# Side-chain changes in a minibinder against a BrnT family toxin

The starting design was an 84-residue helical minibinder that laid its first helix across strands and loops of a BrnT family toxin from Burkholderiaceae. All structures and binding outcomes here are computational predictions, not measurements.

Target sequence: MEIEFDPAKDAGNRRKHGVSLAVAAELNWRAAQVEADDRFDYEEDRFIGYAPLGERVYCVAFTYRGDAVRIISLRKANRREVQRYEQQT

Starting binder: GEEDEIALMAVEIEHFDKQIALQKLKRKTKRKLARGEIGEEELREHLEEIARLKAELEVLKKKIRPLRKRVAAARAREAARNSQ

Co-folded model of the target and the binder:
Amino acid sequence: MEIEFDPAKDAGNRRKHGVSLAVAAELNWRAAQVEADDRFDYEEDRFIGYAPLGERVYCVAFTYRGDAVRIISLRKANRREVQRYEQQT
Amino acid sequence: GEEDEIALMAVEIEHFDKQIALQKLKRKTKRKLARGEIGEEELREHLEEIARLKAELEVLKKKIRPLRKRVAAARAREAARNSQ
């Protein structure tokens, strides 16, 4: 799985969430729980994934482009999201 | 052991891929409905496939849970031996 991201979005994500989008390459994507990102009528499919890195769960917004995953945002999951992830795994 | 880790990896990959497929199909169906671009037969086919994907995901989840427990237990035993 190849991970891509826009450097400008990476800079914003570091400022807002304290996490580089590059960290998405370290997530355990095989254990991800995926939802559609339906907040807007996006032209392309967008997804929200909850995936672990070590003992933390992260929330990643992404899309597919060919065989690559393009990362839109990345942050630590909040308590409610962690609880939901744990119930479903 | 290694067999459980390989089996877990395979089931987890299938589970991830089916989640993506489900969400894509749900979005496609929702957009077509909103646009009036889907007939009754195509809608029925989409809904049946959505139901099938959901059922398959439940089956995979039931396989994954015990495999994860076994793999975690095996890793804990290995870590304990290596830290003697």

At one end of the interface, binder Met9, Glu12 and Ile13 gathered around target Arg30. In the middle, binder Phe16 and Ile20 covered a hydrophobic patch, while binder Gln19 and Gln23 hydrogen-bonded to the target backbone. Farther along, binder Lys24, Arg27 and Arg31 faced an acidic target loop running from Asp41 to Asp45. The second helix reached the target's C-terminus.

Each step began from the reference, meaning the best binder so far, and was compared with it.

## Step 1: Gln19Lys + Arg27Asn

Gln19 hydrogen-bonded to the backbone of target Ala32 and Val34, while Arg27 bonded to the backbone of target Tyr42 and formed a salt bridge with Asp45. By the model, the variant was far less likely to bind and was dropped. It could not be placed reliably, and the two changes could not be judged separately.

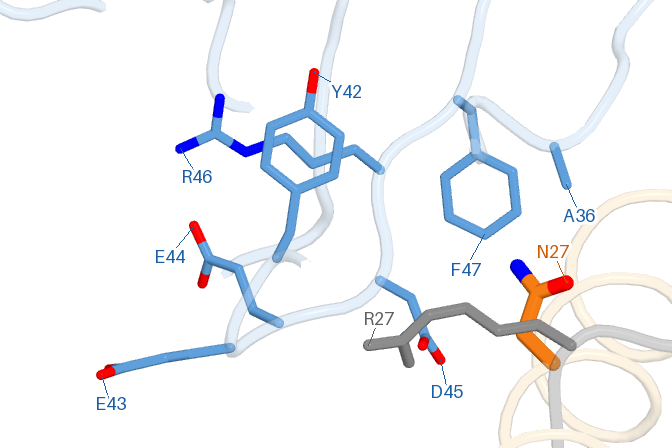
Arg27Asn beside target Tyr42, Glu44 and Asp45, with the old side chain gray, the new one orange and target residues blue. These views use one predicted model apiece and draw its polar contacts as dashes; a bond that most other predictions lack is treated as absent in the text.

## Step 2: Ile13Gln

Ile13 rested against target Arg30. This change made predicted binding far more likely, and the variant became the reference. Gln13 touched the same residue, so the contacts did not explain the gain. A polar amide may suit that charged neighbor better than a branched hydrocarbon does.

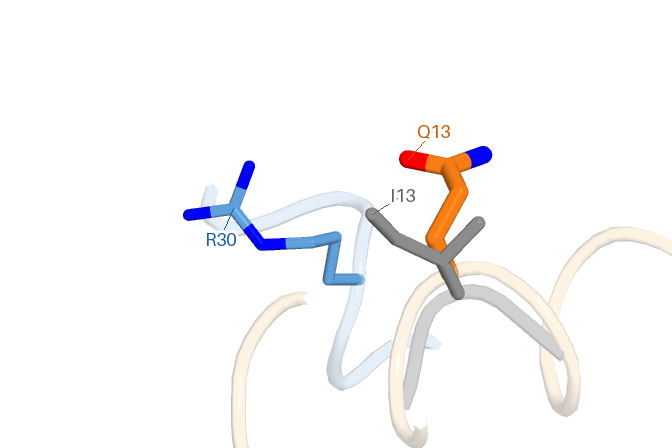
Ile13Gln next to target Arg30.

## Step 3: Ile20Val + Lys30Gln

Ile20 sat among target Val34, Phe47, Phe62 and Tyr64, and Lys30 paired with target Asp38. The model judged the variant less likely to bind, so the reference stayed. Val20 reached only Phe47 and Tyr64, and Gln30 had no lasting partner. Binder Arg27 gained a salt bridge to target Asp41 but lay less closely against Asp45. Thinner hydrophobic coverage or the lost charge pair could have been responsible.

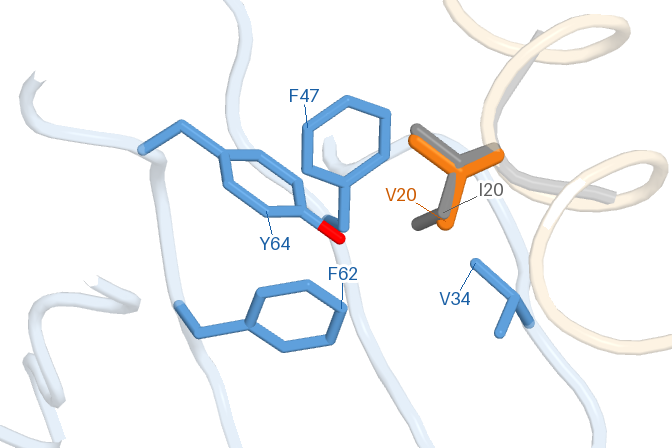
Ile20Val among target Val34, Phe47, Phe62 and Tyr64.

## Step 4: Gln23Ala + Arg65His

Gln23 bonded to the backbone of target Val34 and Ala36 and touched Glu35 and Phe47, whereas Arg65, on the second helix, only grazed the target's last residues. The computed likelihood of binding hardly moved, and neither change was kept. Ala23 still met Ala36 and Phe47, and His65 brushed target Thr89. The glutamine's hydrogen bonds appeared dispensable.

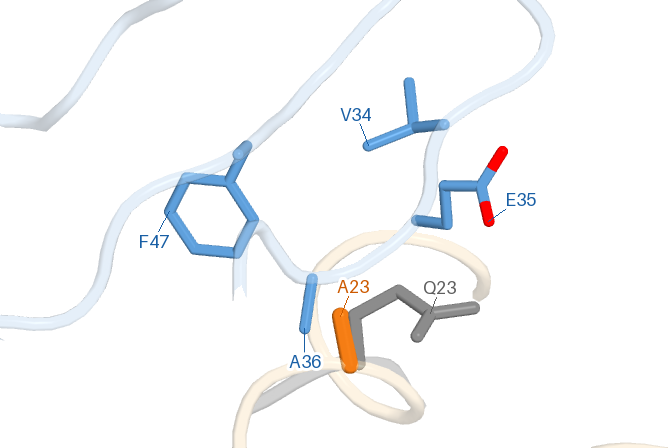
Gln23Ala with target Val34, Glu35, Ala36 and Phe47.

## Step 5: Met9Trp

Met9 leaned on target Arg30 at the edge of the interface. With tryptophan, the design was about as likely to bind in the model, and methionine was retained. Trp9 lay against the same arginine, suggesting that extra bulk found nothing more to cover.

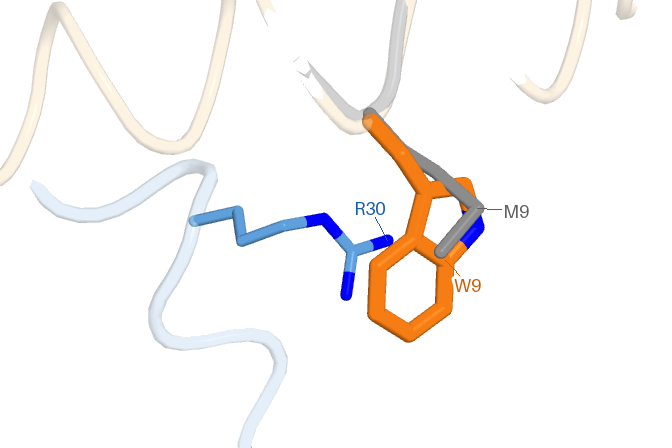
Met9Trp beside target Arg30.

## Step 6: Arg31Val

Arg31 formed a salt bridge with target Asp41. Binding became far less likely by the model, and arginine stayed. Val31 made no stable contact with the target. A long, positive side chain probably mattered for reaching the acidic loop, and valine's poor fit to helices may have added to the cost.

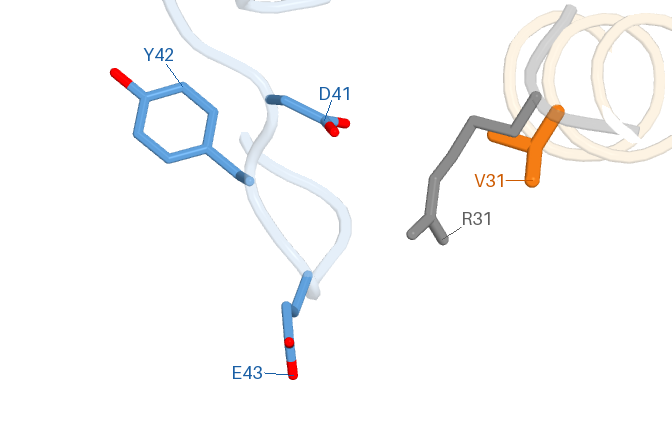
Arg31Val near target Asp41, Tyr42 and Glu43.

## Step 7: Arg27Phe + Arg35Tyr

Arg27 held target Tyr42 and Asp45, and Arg35 paired with target Asp41. The model rated this variant much less likely to bind, and it was set aside. Phe27 lay against Tyr42 and Asp45 without the polar bonds, and Tyr35 found no regular partner. Binder Glu12 also lost its salt bridge to target Arg30, and binder Lys24 its contact with Asp45. Removing two positive charges beside an acidic loop was a plausible cause.

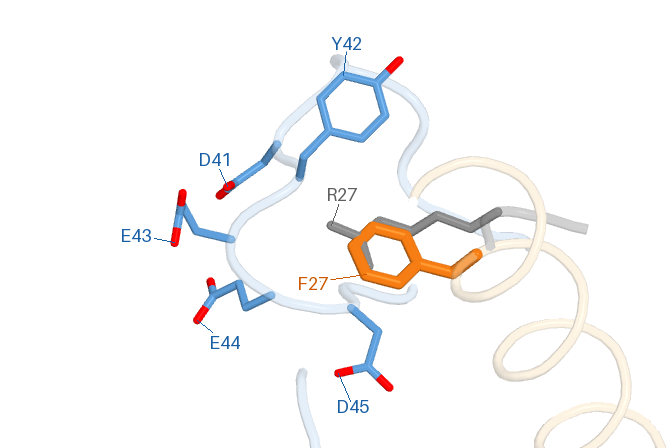
Arg27Phe with target Asp41, Tyr42 and Asp45.

## Step 8: Glu12Asp + Arg27Leu

Glu12 was salt-bridged to target Arg30, as Arg27 was to target Asp45. Predicted binding was about as likely as before, leaving the reference in place. Asp12 touched Arg30 without the bridge, and Leu27 lay on target Ala36, Asp38 and Asp45. Binder Gln13 gained a hydrogen bond to Arg30, while binder Arg31 switched from target Asp41 to Asp45 and the Glu44 backbone. These neighbors may have compensated for the lost bonds.

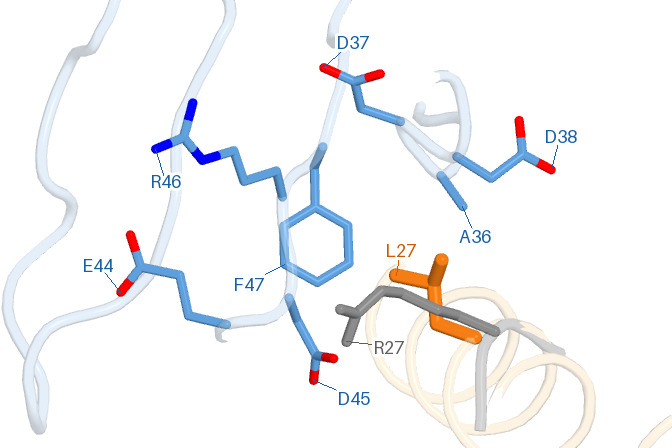
Arg27Leu near target Ala36, Asp38 and Asp45.

## Step 9: Gln19Ile

Gln19 lay against target Val34 and bonded to the backbone there and at Ala32. This change alone left the design far less likely to bind in the model and was rejected. No dependable bound arrangement emerged. Isoleucine's side chain cannot form hydrogen bonds, so it probably left those backbone groups without a partner.

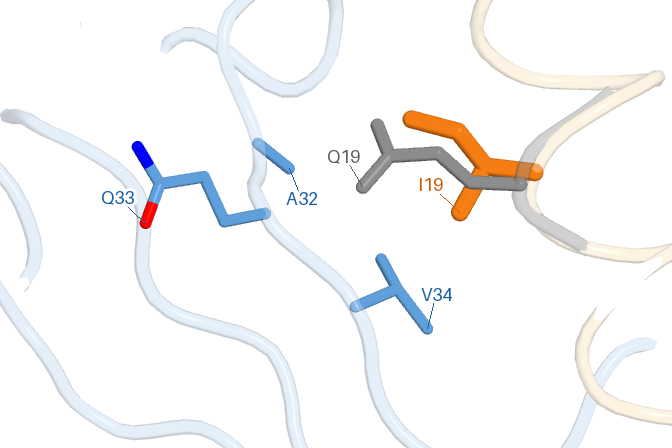
Gln19Ile beside target Ala32, Gln33 and Val34.

## Step 10: Gln19Tyr + Gln23Tyr

Together, these glutamines followed the target backbone from Ala32 to Ala36. The modelled chance of binding fell sharply, and the reference was unchanged. The binder's position became uncertain. Bulky rings may have been unable to reproduce the amides' close approach to the strand, though neither change was isolated here.

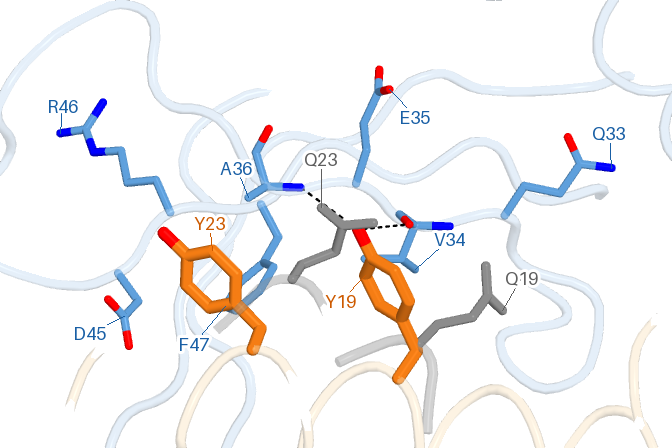
Gln19Tyr + Gln23Tyr with target Gln33, Val34, Glu35, Ala36 and Phe47.

## Step 11: Glu12Gln + Gln19Lys

Glu12 paired with target Arg30, and Gln19 bonded to target Ala32 and Val34. The result was far less likely to bind, by the model, and was discarded. Again there was no trustworthy placement. Every variant lacking Gln19 had behaved this way, which pointed to its amide as an anchor.

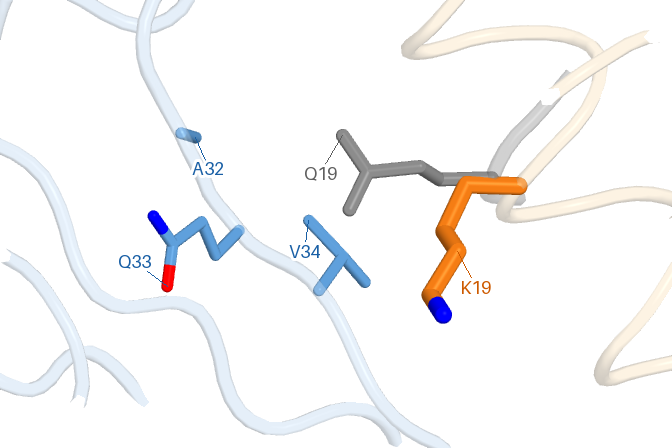
Gln19Lys next to target Ala32, Gln33 and Val34.

## Step 12: Gln23Leu + Lys61Met

Gln23 bonded to the target strand beside Phe47, and Lys61, on the second helix, bonded to the backbone of target Gln88. The model found this variant more likely to bind, and both changes joined Gln13 in the reference. Leu23 rested on target Val34, Glu35 and Phe47, while Met61 only skimmed the target. Binder Arg65 picked up a bond to the Gln88 backbone and binder Arg27 reached target Glu44, although binder Ile20 lost target Val34 and binder Lys30 lost target Asp38. Leucine's hydrophobic fit may have helped, but the credit belonged to the pair.

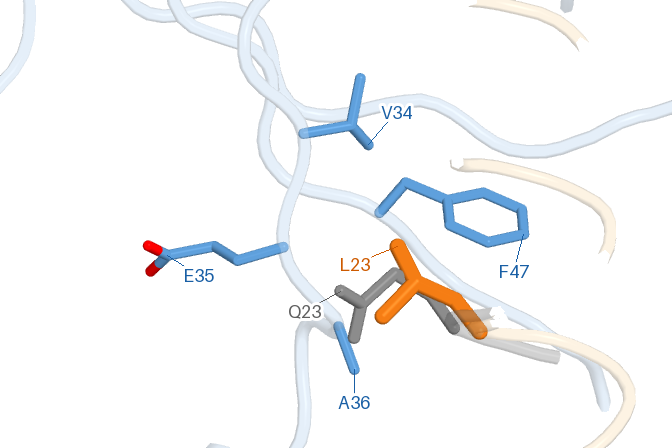
Gln23Leu among target Val34, Glu35, Ala36 and Phe47.

## Step 13: His15Tyr + Phe16Arg

His15 made glancing contact with target Gln33, whereas Phe16 nestled among target Met1, Trp29, Ala32 and Val34. Binding was predicted to be far less likely, and neither change was kept. The model gave no convincing complex. Placing a charge in the phenylalanine's hydrophobic site seemed the likelier cause.

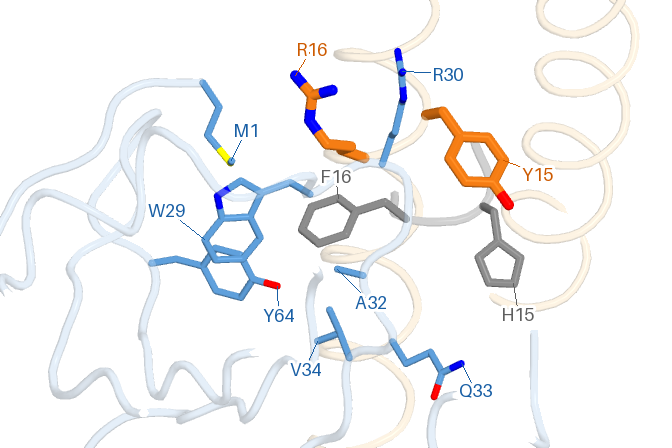
His15Tyr + Phe16Arg with target Met1, Trp29, Ala32, Gln33 and Val34.

## Step 14: Ile20Phe + Arg27Leu

Ile20 touched target Phe47, Phe62 and Tyr64, and Arg27 engaged target Tyr42, Glu44 and Asp45. In the model the pair was less likely to bind, so the reference held. Phe20 added contact with target Val34, which binder Phe16 lost. Leu27 met target Ala36 and Asp45, and binder Lys30, Arg31 and Arg35 gained salt bridges. Since Leu27 had been tolerated in step 8, crowding by the new ring was plausible, though the backgrounds differed.

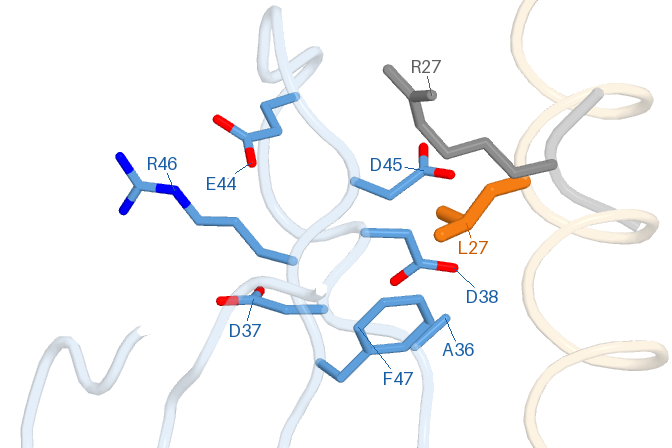
Arg27Leu beside target Ala36, Glu44 and Asp45.

## Step 15: Glu12Leu + Phe16Gly

Glu12 lay against target Arg30, and Phe16 covered the patch around target Trp29. The variant came out far less likely to bind in the prediction and was dropped. Its position on the target was unresolved. Glycine would leave the patch uncovered and could loosen the helix, although Leu12 may also have contributed.

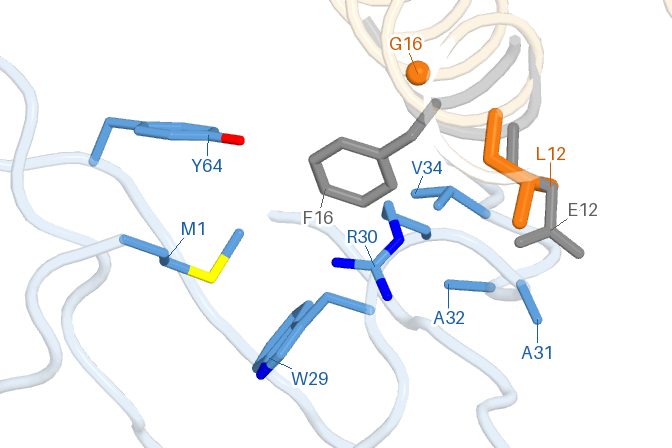
Glu12Leu + Phe16Gly laid onto the reference's pose, with target Met1, Trp29, Arg30, Ala32 and Val34.

## Step 16: Leu23Tyr

Leu23 contacted target Val34, Glu35 and Phe47. Tyrosine made binding less likely by the model, and leucine stayed. Tyr23 kept those neighbors, added target Ala36 and bonded to the Val34 backbone, so the contacts did not account for the decline. The ring may have been too large to sit comfortably.

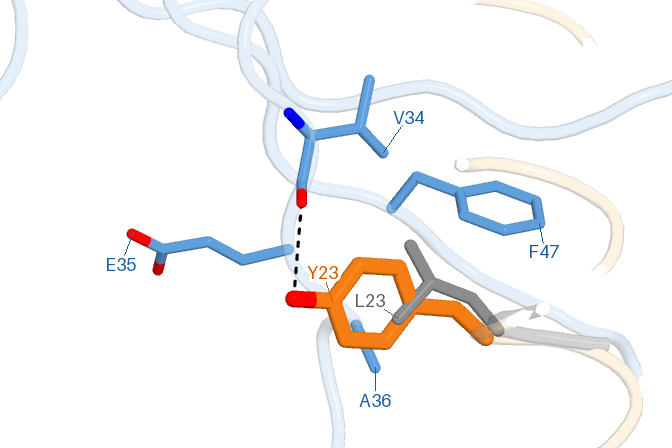
Leu23Tyr with target Val34, Glu35, Ala36 and Phe47.

## Step 17: Met9Glu + Arg27His

Met9 touched target Arg30, and Arg27 bonded to target Tyr42 and Asp45. The model saw essentially no difference in the likelihood of binding, and the reference remained. Glu9 formed a salt bridge with Arg30. His27 kept the Tyr42 backbone bond and hydrogen-bonded to Asp45, apparently doing much of the arginine's work. Binder Arg65 lost its bond to target Thr89.

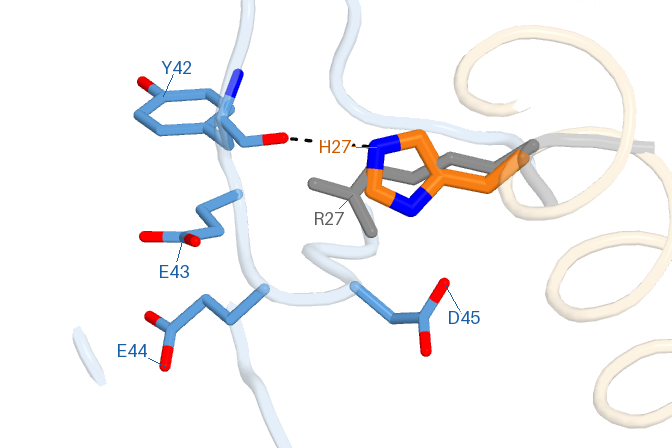
Arg27His near target Tyr42, Glu43, Glu44 and Asp45.

## Ile13Gln + Gln23Leu + Lys61Met

The best design was the reference set in step 12. By the model, it was far more likely to bind than the start, and its interface was predicted with confidence.

Final binder: GEEDEIALMAVEQEHFDKQIALLKLKRKTKRKLARGEIGEEELREHLEEIARLKAELEVLMKKIRPLRKRVAAARAREAARNSQ

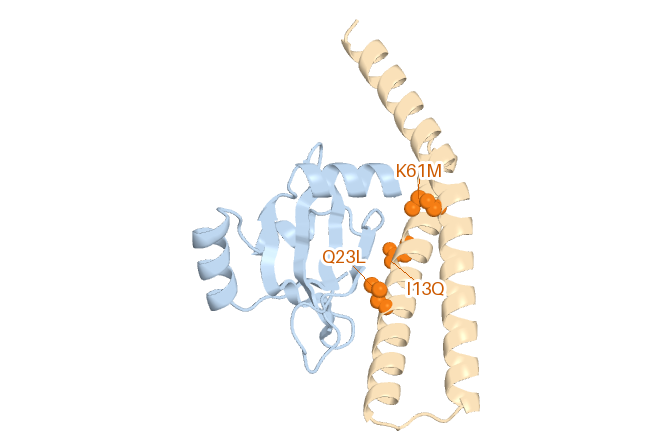
The whole final complex, with the target pale blue, the binder pale orange and the side chains that differ from the start as orange spheres.

## What the target wants from a binder

The predictions favored a helix anchored by Gln19, whose amide bonded to the backbone of target Ala32 and Val34. Around it they favored hydrophobic binder side chains of fitting size: phenylalanine at 16 against target Trp29, isoleucine at 20 against target Phe47, Phe62 and Tyr64, and leucine at 23. Support for these three came mostly from paired changes.

Near target Arg30, the model strongly preferred glutamine to isoleucine at binder position 13, while position 9 accepted varied chemistry. At the acidic loop it favored keeping binder Arg31, whereas position 27 tolerated histidine or leucine in some combinations.

The predictions argued against replacing binder Gln19, placing arginine or glycine at 16, resizing 20, putting tyrosine at 23, or stripping several positive charges from the face beside the acidic loop.